Researcher: The surface in question is a patch of loops and neighbouring strands on the bacterial dihydrolipoyllysine-residue acetyltransferase component of pyruvate dehydrogenase. A nanobody covers it, and both chains are numbered sequentially.

Target: MKVEVLLPQWGMGMSEGTITSWLKKVGDRVQEDEPLAEIEAEKATQELESPAAGTLAEILVEEGQETKVRTVIAIIETD

Starting nanobody: QVQLQESGGGLVQAGGSLRLSCAASGSTSRIKFMGWYRQAPGKEREQVAGITRKGRSDYADSVKGRFTISRDNDTVYLQMNSLKPEDTAVYYCAAAFINWFGEEEEYNYWGQGTQVTVSS

Computed backbone of the complex, before any changes:
Amino acid sequence: MKVEVLLPQWGMGMSEGTITSWLKKVGDRVQEDEPLAEIEAEKATQELESPAAGTLAEILVEEGQETKVRTVIAIIETD
Amino acid sequence: QVQLQESGGGLVQAGGSLRLSCAASGSTSRIKFMGWYRQAPGKEREQVAGITRKGRSDYADSVKGRFTISRDNDTVYLQMNSLKPEDTAVYYCAAAFINWFGEEEEYNYWGQGTQVTVSS
Repeated sequence: MKVEVLLPQWGMGMSEGTITSWLKKVGDRVQEDEPLAEIEAEKATQELESPAAGTLAEILVEEGQETKVRTVIAIIETD
Repeated sequence: QVQLQESGGGLVQAGGSLRLSCAASGSTSRIKFMGWYRQAPGKEREQVAGITRKGRSDYADSVKGRFTISRDNDTVYLQMNSLKPEDTAVYYCAAAFINWFGEEEEYNYWGQGTQVTVSS
């Protein structure tokens, strides 16, 4: 089963963010809430946490790319 | 199944304060984001404030500096200070499995609402 990882909206006025660092690579096992990436938006940098346990199957947005909130940025393959 | 129970609404004079509470009960382990919406008569429901499981919060511009959201596990609070007549609305608690601000459709559970009335 595939779970889409979306670029999160952490503020009510946030429209976009930039992935500054992927903390996992394709093929890595991850747990729910495990950090996957660092994202910079406006005045804040935060870790994006996995929405599910599984395997990081795809990364769809590279580091440094300014990206709109709710864009699919990765895929987690669960059981 | 999750139930959200709001409390703390009521009638207050302009300039006064109220504190709303919302407790989530039931199968709450998947709830990550909680927040408050409000709906005034004749208007669309609008988001007022929200908070993640780790305490990151944000507010609508119309309430910044006056309202403070806080959270203790599955209970969320909204401290409302310097209340104005335009804050009069039914306030709804909402909860989601996502850990960020969502669109209204992304919230999984809603409370029944609590009336806040601010008289001039």

Modeller: The binder's CDR3 lies along target L6 and the P8 to M12 loop, reaching R70, while CDR1 and CDR2 meet acidic E32, D33 and E49. All structures and binding changes here are computed, not measured.

Researcher: Take Y59K+F101V. Binder Y59 grazes target M12, while F101 lies against Q9 through M12, with backbone hydrogen bonds to Q9 and R70. Is this a predicted improvement or regression?

Modeller: A regression, and the mutant has no reliable placement. Valine may be too small to cover that loop, though the lysine could also matter.

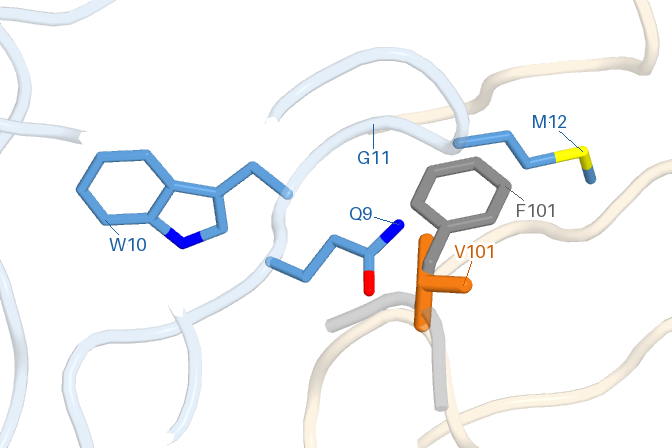
F101V beside target Q9 to M12, with the old side chain gray, the new one orange and target residues blue. Only one of the repeated predictions is pictured each time, with dashes for its possible hydrogen bonds; the text follows the consensus of the predictions, so the two can differ.

Researcher: In N99D+W100F, N99 brushes target W10 and E49, and W100 rests on L6, P8 and Q9. Is the expected effect harmful or helpful?

Modeller: Helpful, so this becomes the parent sequence. F100 keeps those contacts and adds R70, while D99 makes no lasting contact. The smaller ring may fit better, but neither change is isolated.

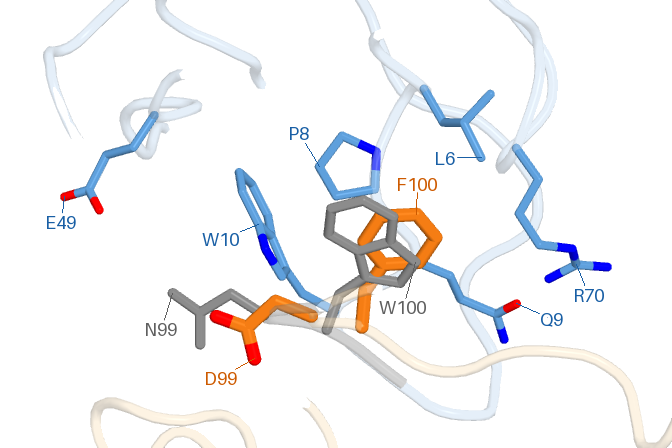
N99D+W100F near target L6, P8, Q9, W10, E49 and R70.

Researcher: Next is A96G+F100Y+E105D. Of these, only F100 steadily touches the target, at L6, P8, Q9 and R70. Is predicted binding up, down or flat?

Modeller: Down. Y100 loses R70, and the others still make no steady contact. The hydroxyl may fit poorly, or glycine may loosen CDR3.

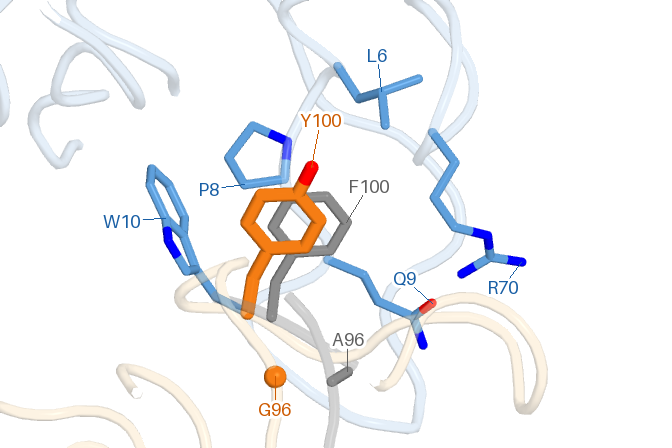
A96G+F100Y near target L6, P8, Q9, W10 and R70.

Researcher: With Y59F+F101W+G102T, Y59 skims target M12, F101 covers Q9 through M12, and G102 skims R70. Does the model see improvement or regression?

Modeller: Regression. W101 loses target W10, binder Q47 leaves M12, and binder E103 leaves R70. The larger ring may displace its neighbours, although the blame could be shared.

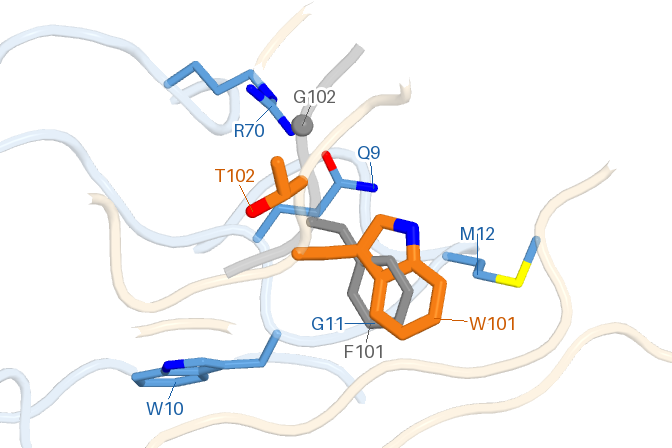
F101W+G102T beside target Q9 to M12 and R70.

Researcher: What about F100D+E106Y? F100 contacts target L6, P8, Q9 and R70, and E106 forms a salt bridge with R70. Harmful or helpful in the prediction?

Modeller: Very harmful. D100 hydrogen-bonds to Q9 and R70 but abandons L6 and P8, and Y106 only grazes R70. Losing both nonpolar cover and a charge pair probably outweighs the new bonds.

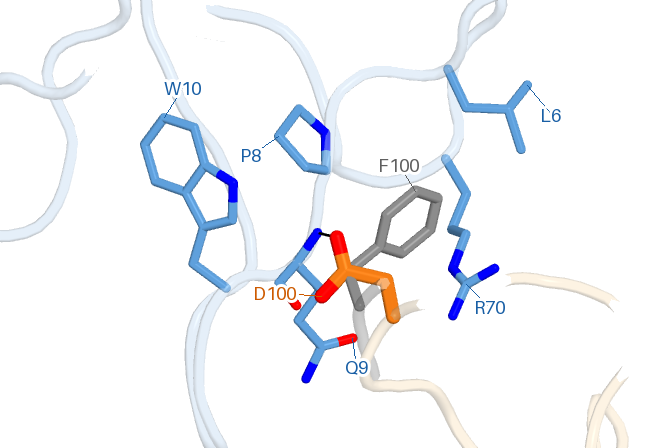
F100D near target L6, P8, Q9, W10 and R70.

Researcher: R56F replaces an arginine that lies against target W10 and Q46 and hydrogen-bonds to Q46. Is expected binding up, down or flat?

Modeller: Down. F56 loses W10 and the hydrogen bond, and scarcely reaches Q46. In this background the ring seems to sit poorly.

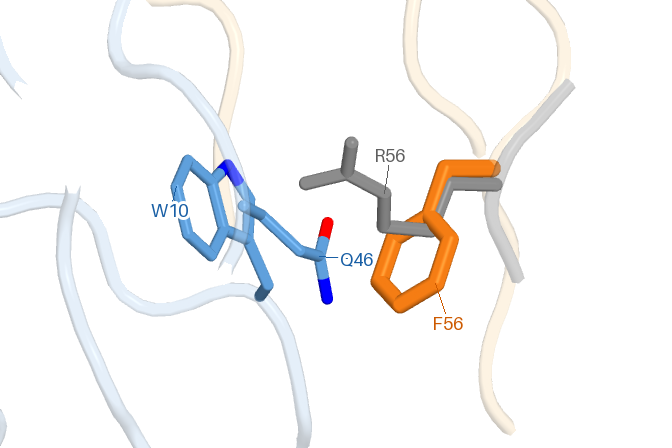
R56F beside target W10 and Q46.

Researcher: In Y59L+G102Q+E103R, Y59 brushes target M12, G102 brushes R70, and E103 is salt-bridged to R70. A predicted improvement or regression?

Modeller: An improvement, and the new parent sequence. L59 and Q102 remain marginal, R103 lies against R70 despite their like charges, and binder F101 regains a backbone bond to R70 that it lacks in the previous parent. That bond may help, but the contacts don't fully explain the gain.

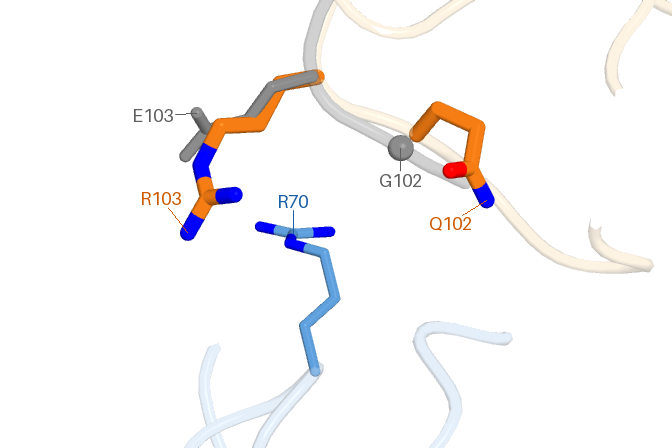
G102Q+E103R beside target R70.

Researcher: D58S shortens a residue that touches target G11 and M12 and hydrogen-bonds to the M12 backbone. Is it modelled as harmful or helpful?

Modeller: Neither, so the parent stays. Serine loses the packing against M12 but keeps G11 and the hydrogen bond, suggesting the charge is dispensable.

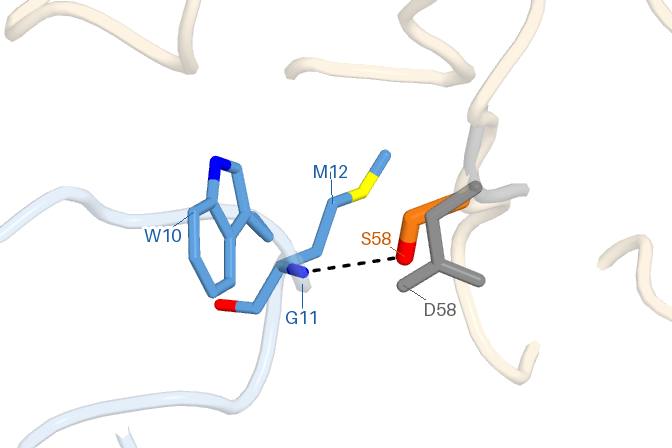
D58S beside target W10, G11 and M12.

Researcher: Consider F100Y+F101Y+R103D. The phenylalanines cover target L6 and P8 through M12, and R103 adjoins R70. Up, down or flat in predicted binding?

Modeller: Far down. D103 forms a salt bridge with R70 and both rings keep their packing, but Y101 loses the backbone bond to R70. The hydroxyls may be awkward on this surface, though the cause is unresolved.

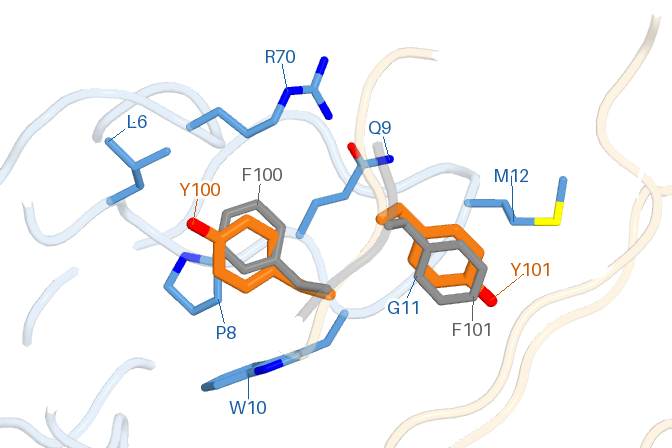
F100Y+F101Y near target L6, P8 to M12 and R70.

Researcher: I98R replaces an isoleucine that only just reaches target L6. An expected improvement or regression?

Modeller: An improvement, carried into the parent sequence. R98 lies along L6 and hydrogen-bonds to the E4 backbone, although binder R53 loses its bridge to D33. Arginine's long stem and polar tip seem to suit this strand.

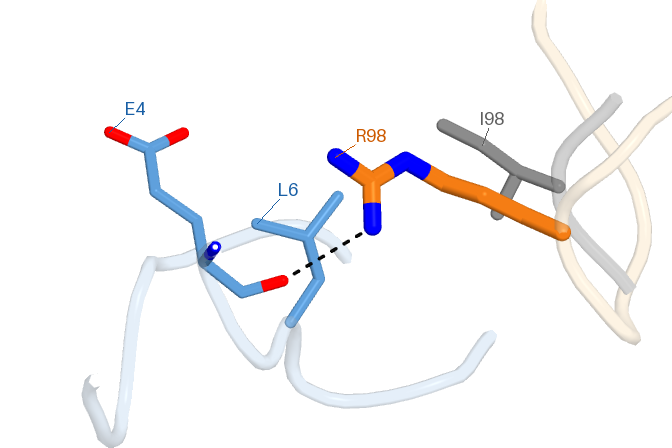
I98R beside target E4 and L6.

Researcher: Now R56F on this parent, where R56 still touches target W10 and hydrogen-bonds to Q46. Harmful or helpful, as computed?

Modeller: Roughly neutral, and not kept. This time F56 settles against both residues, and binder R53 bridges to D33 and E49, perhaps offsetting the lost hydrogen bond.

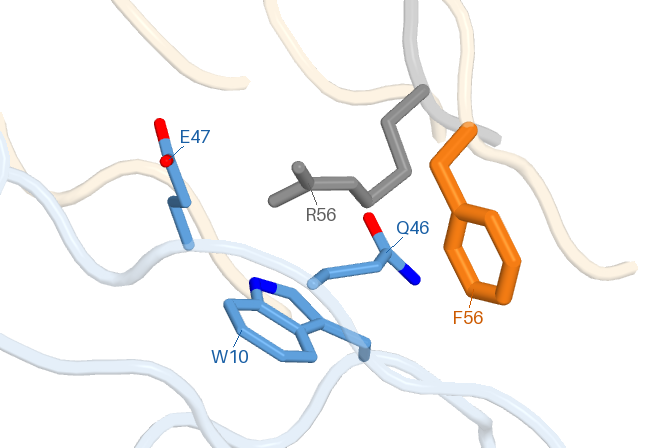
R56F near target W10, Q46 and E47.

Researcher: K54L+R56F changes that same arginine along with K54, which is salt-bridged to target E49. Is modelled binding up, down or flat?

Modeller: Up, and both changes join the parent sequence. F56 contacts W10 and Q46, L54 grazes E49, and binder R53 pairs with E49. Since R56F alone is neutral here, K54L appears to make the difference, perhaps by leaving E49 to R53.

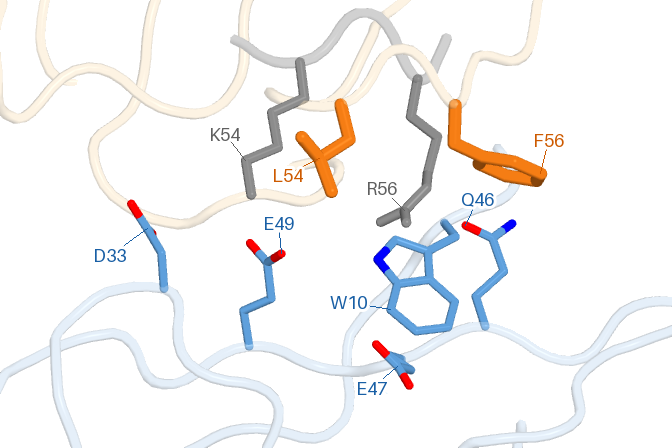
K54L+R56F near target W10, D33, Q46, E47 and E49.

Researcher: In R98D+F101P, R98 holds target E4 and L6, while F101 covers Q9 through M12 and bonds to the Q9 backbone. A predicted improvement or regression?

Modeller: A large regression, with no trustworthy binding arrangement. Proline lacks both an aromatic ring and a backbone NH, and aspartate puts a negative charge near E4. Either could be responsible.

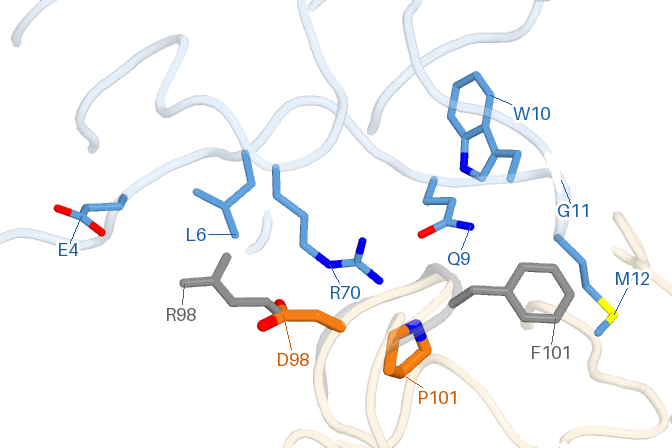
R98D+F101P, overlaid on the parent's pose, near target E4, L6, Q9 to M12 and R70.

Researcher: Take D58S on this parent, with D58 still against target G11 and M12. Is it predicted to harm or help?

Modeller: Neither, and D58 stays. Serine again preserves the hydrogen bond to the M12 backbone, so a short polar side chain seems sufficient.

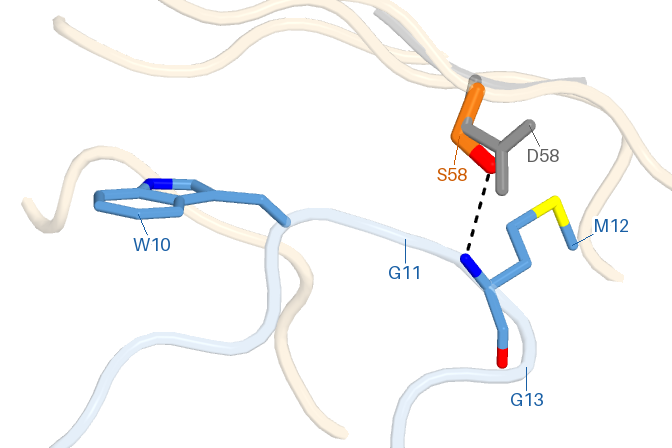
D58S beside target W10 to G13.

Researcher: R53L replaces the arginine bridging to target D33 and E49. Is computed binding up, down or flat?

Modeller: Far down. Leucine finds no lasting contact. With K54 already gone, this acidic patch probably depends heavily on R53.

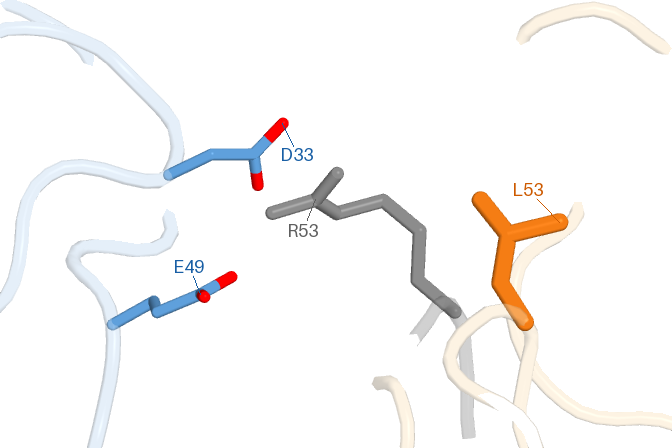
R53L near target D33 and E49.

Researcher: D58E lengthens the residue touching target G11 and M12. Is an improvement or a regression expected?

Modeller: A regression. E58 keeps G11 and the backbone bond but loses the packing against M12. Serine loses that too without penalty, so the extra length is the likelier problem.

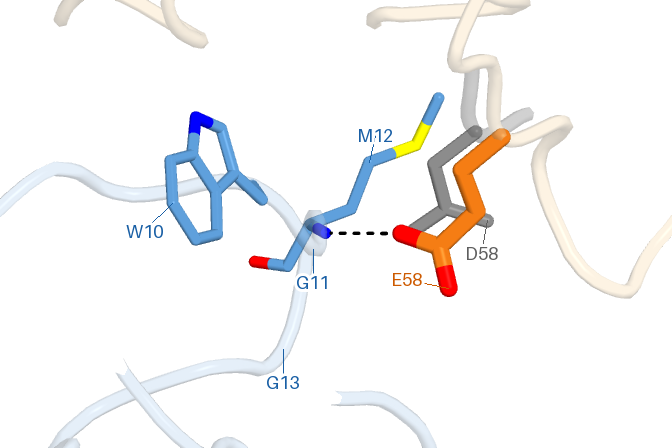
D58E beside target W10 to G13.

Researcher: In R98Y+R103W, R98 contacts target E4 and L6, and R103 rests against R70. Harmful or helpful in the model?

Modeller: Very harmful. Y98 keeps both contacts and adds P51, and W103 still meets R70, so the contacts don't explain it. Losing positive charge against an acidic target may contribute.

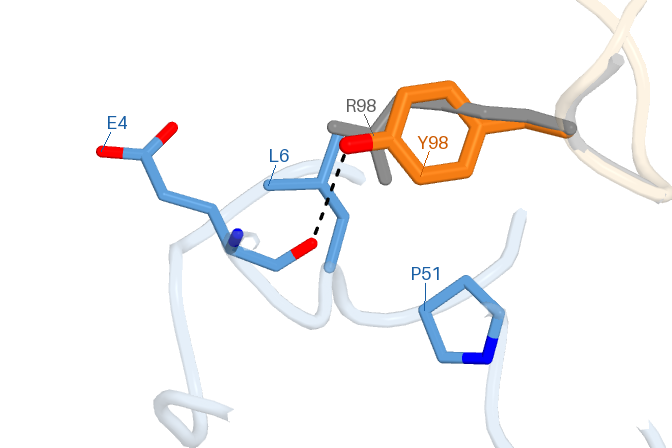
R98Y near target E4, L6 and P51.

Researcher: Which design comes out best, and what does this target want?

Modeller: The best carries K54L+R56F+Y59L+I98R+N99D+W100F+G102Q+E103R. It is predicted to bind far better than the start, with a confidently modelled interface.

Its sequence: QVQLQESGGGLVQAGGSLRLSCAASGSTSRIKFMGWYRQAPGKEREQVAGITRLGFSDLADSVKGRFTISRDNDTVYLQMNSLKPEDTAVYYCAAAFRDFFQREEEYNYWGQGTQVTVSS

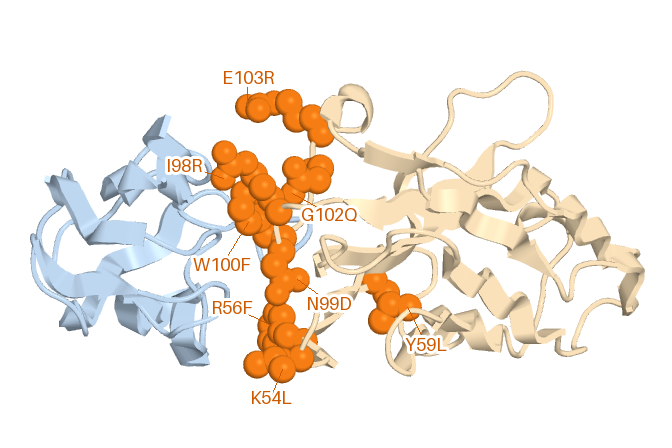
The whole final complex, with the target pale blue, the binder pale orange and side chains that differ from the start as orange spheres.

Modeller: The predictions favor phenylalanines at binder 100 and 101, covering target L6 and P8 through M12, with a backbone bond from 101 to Q9. They favor arginine at 53 for target D33 and E49, arginine at 98 for E4 and L6, and a short hydrogen-bonding residue at 58 for the M12 backbone. Leucine at 54 works alongside phenylalanine at 56, whose fit depends on its background. Binder K32 pairs with target E32 and D33, and E106 with R70.

They argue against removing R53 or lengthening D58. Every mutant replacing F100, F101 or R98 also fares worse, though always with other changes present. Charge pairing alone is a poor guide near target R70, where the best design places another arginine.